# Nanobody variants against a Jeotgalibacillus VIT domain-containing protein

Target sequence: MMNEPWFLAILDTRAYEYEHYRYSVCFINQSDEIITGIEYTAKGSIKAYNRTLSEAEERRSLGELKPQYVVEIEHIPKNGFIEDMSYTFTIRIGDRTEEITYIVPKNLSGAAYSLFDLPVVQQRGYIFPPNRPDTGVK

Starting nanobody, numbered sequentially like the target: QLQLVESGGGLVQAGGSLRLSCTASGSTSSMGWFRQGPGKEREFVASILVVNGNTYYVDSVKGRFTISRDNAKNTLYLQMNSLKSEDTAVYYCAARDESISNPNPHWGKGTRVTVSS

The two are predicted to dock like this:
Amino acid sequence: MMNEPWFLAILDTRAYEYEHYRYSVCFINQSDEIITGIEYTAKGSIKAYNRTLSEAEERRSLGELKPQYVVEIEHIPKNGFIEDMSYTFTIRIGDRTEEITYIVPKNLSGAAYSLFDLPVVQQRGYIFPPNRPDTGVK
Amino acid sequence: QLQLVESGGGLVQAGGSLRLSCTASGSTSSMGWFRQGPGKEREFVASILVVNGNTYYVDSVKGRFTISRDNAKNTLYLQMNSLKSEDTAVYYCAARDESISNPNPHWGKGTRVTVSS
């Protein structure tokens, strides 16, 4: 399906077709490795009551993420993606650290992939191409 | 199979307060409250994410209702203040299991709240 060992996904929770609980933003580990530490920052605005994810300096820790597990980090209403959102994850796997950024476009317009069955959770949703910092590798 | 048991419903006068509880039989990824008033469709009230404690509310209850969770007791709460007659409904606890293995939420049987003038 997808070659990435882990990724940001947005679950389309159509069974919930309620104004304030349409989408769940999730991070999925489809690898065989334990992510021993995961932190993220988010930049942009989401139209979600009692919550604004616009502080570039707000770092959130999610702890460990087991192989083939998912963590749910945000509930988003219908039409809640009011501007491009940038999610930057710092991922620790043993002694290794990776930094990956995902761009979730405004209104989910031009989302890279819409899948009927996301890996691990086997539900409809969207995934996005990773953007990695310059590693000097082409 | 995840089971949800609500309690705390009852009759209360307008302007009063009530606290609903919901105990889950297993680990959850998120939990929430929905309600269904007479002749109406079920509507979202509030939700909370387990990993970070983030909360979400429908506009009509902002500033009056507070969702919270006791991790040790695996229990969800809804504190309802400044109740209005339009808050009269059956309130349902909902949860998504920890593995997010079911596209549909698990539902409790509901607890009735009646707000009188």
């Amino acid at each position: 399906m997808m070659n990435e060992p882990w990724f940001l996904a947005i679950l389309d929770t159509r069974a919930y077709e309620y104004e304030h609980y349409r989408y769940s933003v999730c991070f999925i580990n489809q690898s065989d490795e334990i992510i021993t530490g995961i932190e993220y920052t988010a930049k942009g605005s989401i139209k979600a009551y009692n919550r604004t994810l616009s502080e570039a300096e707000e770092r959130r820790s999610l702890g460990e993420l087991k192989p083939q597990y998912v963590v749910e980090i945000e509930h988003i209403p219908k039409n809640g993606f009011i501007e491009d959102m940038s999610y930057t994850f710092t991922i620790r796997i043993g002694d290794r650290t990776e930094e990956i950024t995902y761009i979730v476009p405004k209104n989910l317009s031009g989302a890279a992939y819409s899948l009927f069955d996301l890996p691990v959770v086997q539900q409809r949703g969207y995934i996005f191409p990773p953007n990695r910092p310059d590693t000097g590798v082409k | 199979q995840l089971q949800l048991v609500e309690s705390g419903g009852g009759l209360v006068q307008a302007g009063g307060s009530l606290r609903l509880s919901c105990t889950a039989s297993g680990s959850t990824s998120s939990m929430g409250w929905f309600r269904q008033g007479p002749g109406k469709e079920r509507e979202f009230v509030a939700s909370i994410l387990v990993v970070n404690g983030n909360t979400y509310y429908v506009d009509s209850v902002k500033g009056r209702f507070t969702i919270s969770r006791d991790n040790a007791k695996n229990t969800l709460y809804l504190q309802m203040n400044s109740l209005k007659s339009e808050d009269t409904a059956v309130y349902y606890c909902a949860a998504r299991d920890e593995s997010i293995s079911n596209p549909n939420p698990h539902w409790g049987k509901g607890t009735r709240v009646t707000v009188s003038s």

All complexes described here are computer models, and the binding outcomes drawn from them are predictions, not measurements.

## Along target residues Q68 to H75

What does the binder replacement S99N do?

Result: Predicted binding is improved. S99 only grazes target V70 and V121, whereas N99 hydrogen-bonds to the backbone of target Q68 and V70 and rests against Y69. The longer amide probably reaches groups that serine cannot. This variant becomes the parent sequence, on which further replacements are made.

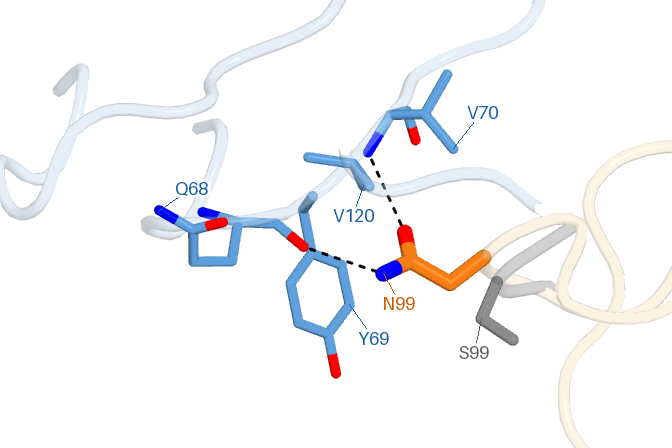
S99N is shown with the old side chain gray, the new one orange, and target Q68, Y69 and V70 blue. In every panel, a dashed line is a polar contact in that particular model; the text counts only contacts that most of the models share.

How does L49Y fare?

Result: The variant is expected to be a much weaker binder and is dropped. L49 lies against target E72, I73, E74 and H75. Tyrosine may be too bulky here, but there is no reliable model of the complex to show it.

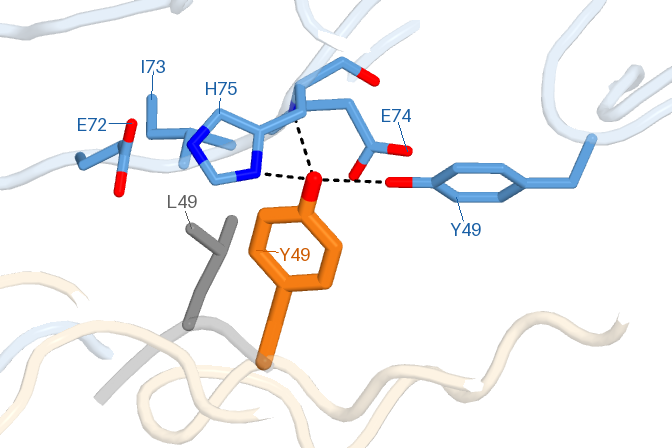
L49Y is shown beside target E72 to H75.

What follows from S30P + E98H + P103A?

Result: Predicted binding is greatly reduced, so the parent sequence stands. There, S30 hydrogen-bonds to target E72, E98 contacts target Y69, and P103 brushes target Q123. The variant cannot be placed with confidence, and no single replacement can be blamed.

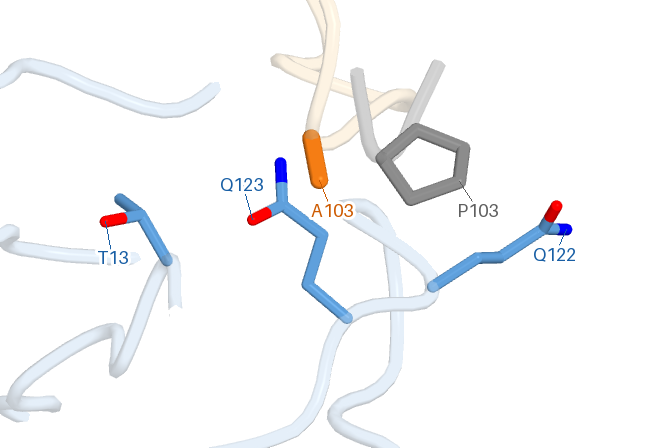
P103A is shown near target T13, Q122 and Q123.

How does L49I + N54R compare?

Result: A stronger binder is expected, and both replacements join the parent sequence. I49 still contacts target I73 to H75, though not E72. R54 trades a hydrogen bond to target R60 for packing against it and a salt bridge with target E58. That bridge may outweigh the nearby positive charges of target R51 and R60, but neither replacement is tested alone.

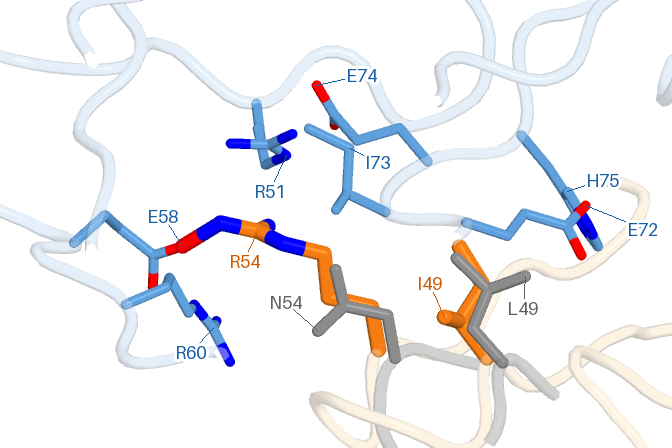
L49I + N54R is shown with target R51, E58, R60 and E72 to H75.

## Around target E72, H75 and Q123

What happens with S47L + R96K + P103Y?

Result: Predicted binding is sharply reduced, and none is kept. L47 loses serine's hydrogen bond to target H75. K96 retains the salt bridge with target E72 but loses arginine's hydrogen bonds to target T13, Y21 and S24, and binder N99 loses its bonds to the target backbone. These losses apparently outweigh Y103's new contacts with target L11, C26, V70 and E72.

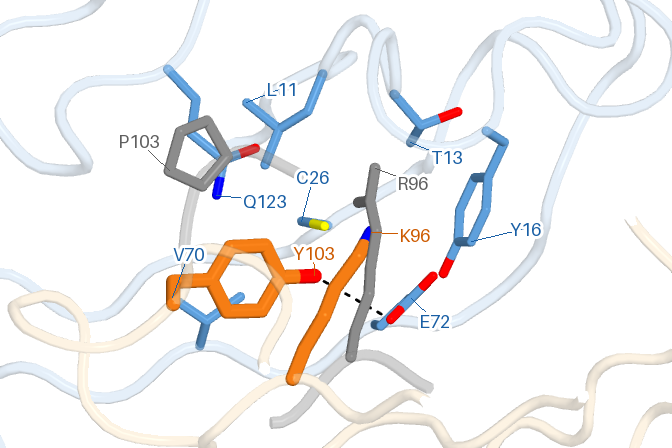
R96K + P103Y is shown with target L11, T13, C26, V70 and E72.

Does Y56F change anything?

Result: Predicted binding is reduced, so tyrosine stays. F56 still sits against target E74 and H75 but loses the contact with target Y49 and the hydrogen bond to the H75 backbone. Only a hydroxyl is removed, which suggests that its bond helps anchor the ring.

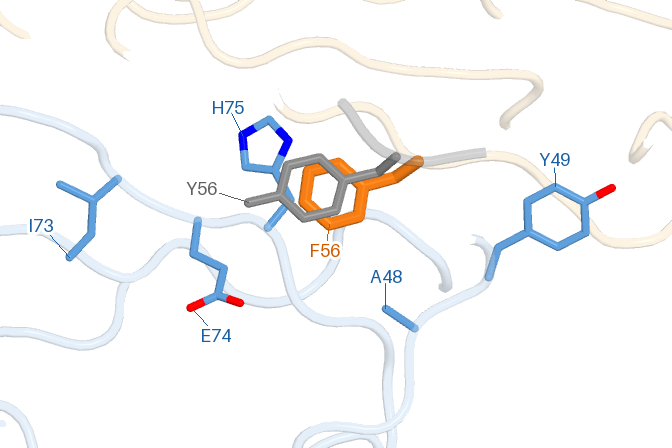
Y56F is shown with target Y49, E74 and H75.

What is the effect of S47T + N52S + I100P?

Result: A much weaker binder is expected, and the parent sequence is retained. S52 preserves asparagine's hydrogen bonds to target R60 and I73. However, T47 loses the bond to target H75, P100 loses contact with target L11 and E72, and binder S30 and R96 each lose a hydrogen bond. The cost may be shared among these changes.

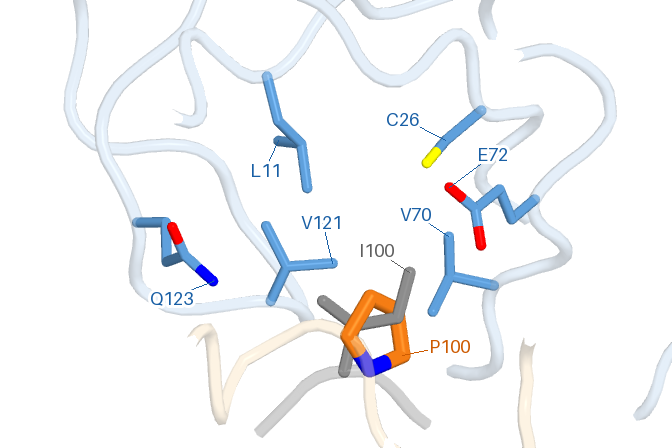
I100P is shown with target L11, V70, E72 and Q123.

What about R96Y alone?

Result: Predicted binding is greatly reduced, and arginine remains. R96 hydrogen-bonds to target T13, Y21 and S24 and pairs with the charge of E72. A rigid, neutral ring presumably cannot stand in for this flexible, charged side chain, although the variant yields no dependable structure.

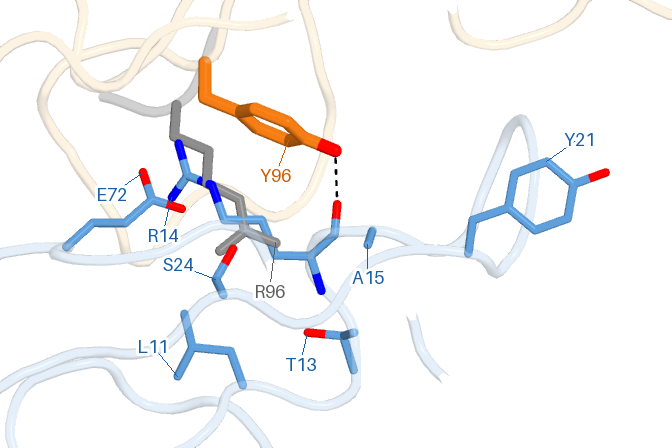
R96Y is shown among target T13, Y21, S24 and E72.

Where does S30M + N99L lead?

Result: This variant is expected to be a far weaker binder and is set aside. M30 loses serine's hydrogen bonds to target E72 and H75. L99 still touches target Y69 but no longer bonds to the Q68 and V70 backbone. Binder Y56 also loses its bond to target H75. Nonpolar side chains seem ill suited to at least one of the replaced positions.

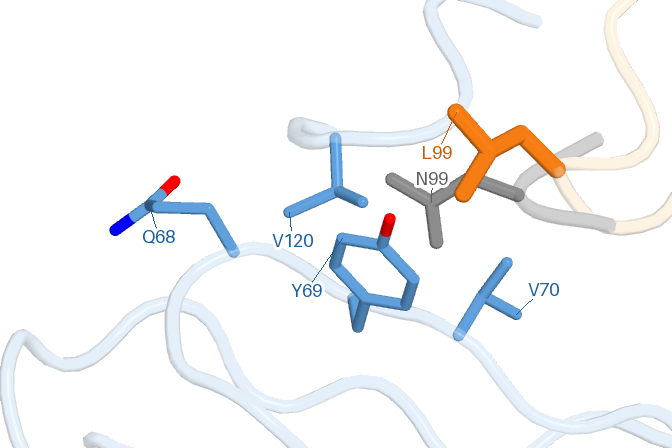
N99L is shown beside target Q68, Y69 and V70.

What does S30N + I100L + S101T do?

Result: Predicted binding is improved, and all three enter the parent sequence. N30 keeps a hydrogen bond to target E72, adds one to Y18, and rests against H75 instead of bonding to it. L100 keeps isoleucine's contacts with target V70, E72 and Q123 but not L11, while T101, like serine, hardly reaches Q123. Binder R96 now bonds to target Q123 in place of its earlier partners, and binder S47 loses its bond to target H75. This variant alone cannot apportion the gain.

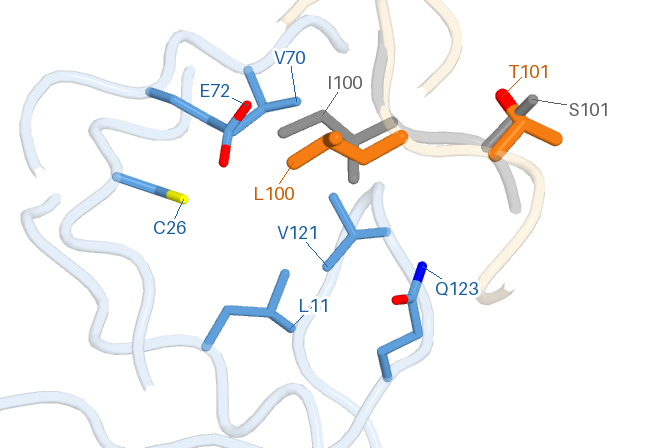
I100L + S101T is shown with target L11, V70, E72 and Q123.

## The surfaces facing binder positions 30, 56, 96 and 100

How does Y56R + R96I fare?

Result: Predicted binding is heavily reduced, and both are discarded. In the parent sequence, Y56 lies against target A48 and H75 and hydrogen-bonds to E74 and the H75 backbone, while R96 bonds to target Q123. Losing either could matter, but the variant's placement is too uncertain to tell.

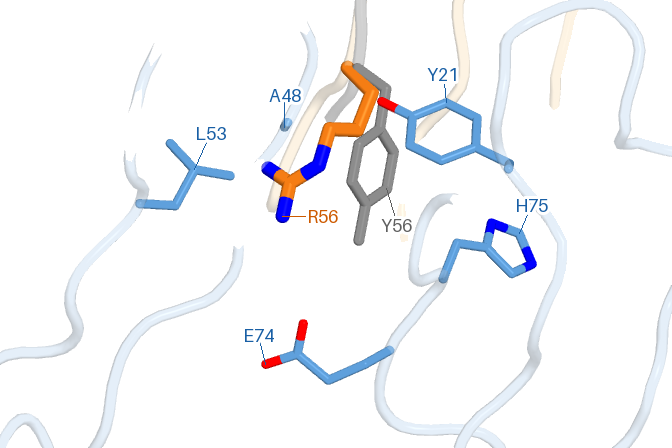
Y56R is shown with target A48, E74 and H75.

What comes of N30Q + R96L?

Result: A far weaker binder is expected, so the parent sequence holds. Leucine cannot make arginine's side-chain hydrogen bond to target Q123, and the longer glutamine might fit poorly between target Y18 and E72. Without a trustworthy model, both ideas remain conjecture.

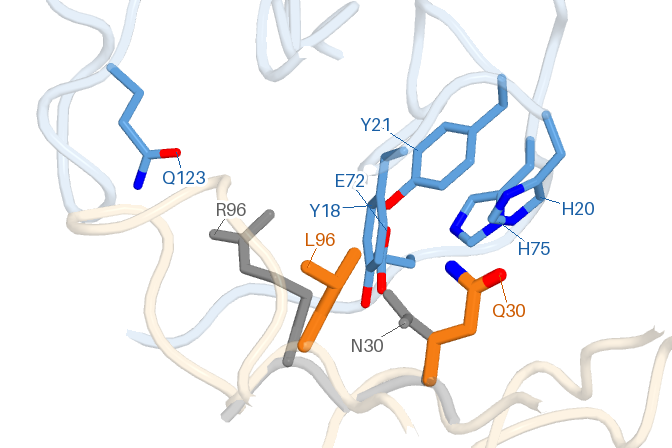
N30Q + R96L is overlaid on the parent sequence's pose, near target Y18, E72, H75 and Q123.

What happens with Y56D + R96N + L100K?

Result: Predicted binding is greatly reduced, and nothing carries forward. D56 forms salt bridges with target R22 and R51, and K100 forms one with target E72. Yet tyrosine's bonds to target E74 and H75 disappear, and N96 leaves target Q123 and only skims H75. The new charge pairs apparently do not compensate.

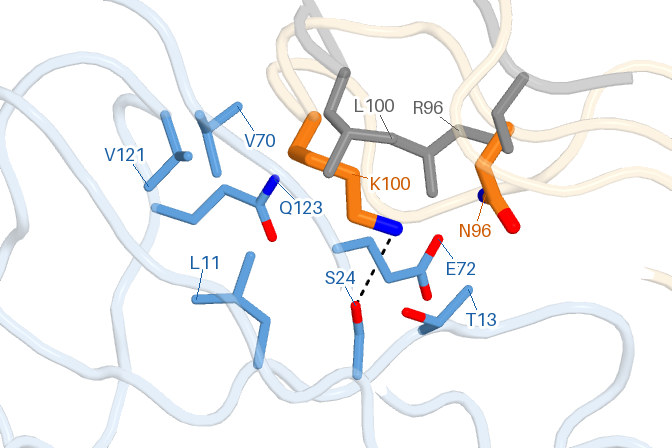
R96N + L100K is shown with target L11, S24, V70, E72 and Q123.

How does Y56L + L100V compare?

Result: It is expected to be a much weaker binder and is not adopted. L56 contacts target A48 and Y49 but lacks tyrosine's hydrogen bonds. The shorter V100 keeps target V70 and Q123 but loses E72, and binder R96 loses its bond to Q123. Either replacement could contribute.

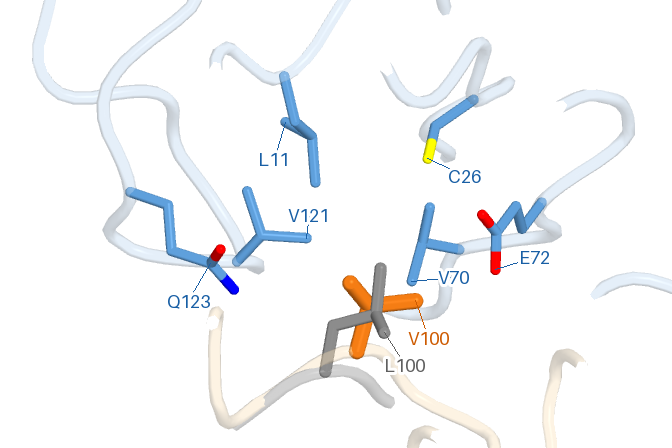
L100V is shown with target V70, E72 and Q123.

What does L100I do by itself?

Result: Predicted binding is reduced, so leucine stays. I100 keeps the contacts with target V70, E72 and Q123 and even adds L11, so its own contacts do not explain the outcome. The cause may be indirect, since binder R96 loses its bond to target Q123.

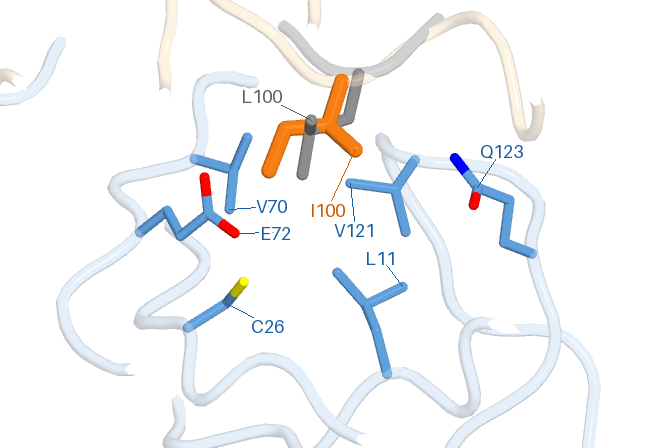
L100I is shown with target L11, V70, E72 and Q123.

## The whole interface

The best design carries S30N + L49I + N54R + S99N + I100L + S101T. It is expected to be a much stronger binder than the starting nanobody, and its interface is modeled with confidence.

Final sequence: QLQLVESGGGLVQAGGSLRLSCTASGSTSNMGWFRQGPGKEREFVASIIVVNGRTYYVDSVKGRFTISRDNAKNTLYLQMNSLKSEDTAVYYCAARDENLTNPNPHWGKGTRVTVSS

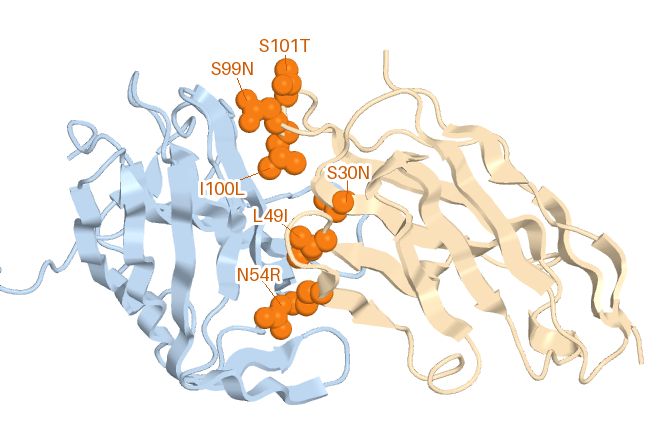
The final complex shows the target in pale blue and the binder in pale orange, with side chains that differ from the start as orange spheres.

The predictions favor a binder that follows target Q68 to H75 with both packing and hydrogen bonds to the backbone. Single replacements support asparagine at binder position 99 and tyrosine at 56 for those bonds, arginine at 96 for polar contacts, and leucine over isoleucine at 100, against target V70 and E72. Position 49 appears to suit an aliphatic side chain. A small hydrogen-bonding residue at 30, arginine at 54 and threonine at 101 have support only in combinations.

The predictions disfavor tyrosine at 49 and every tested variant that replaces Y56 or R96. They also caution against giving up established hydrogen bonds for extra nonpolar contact or new salt bridges.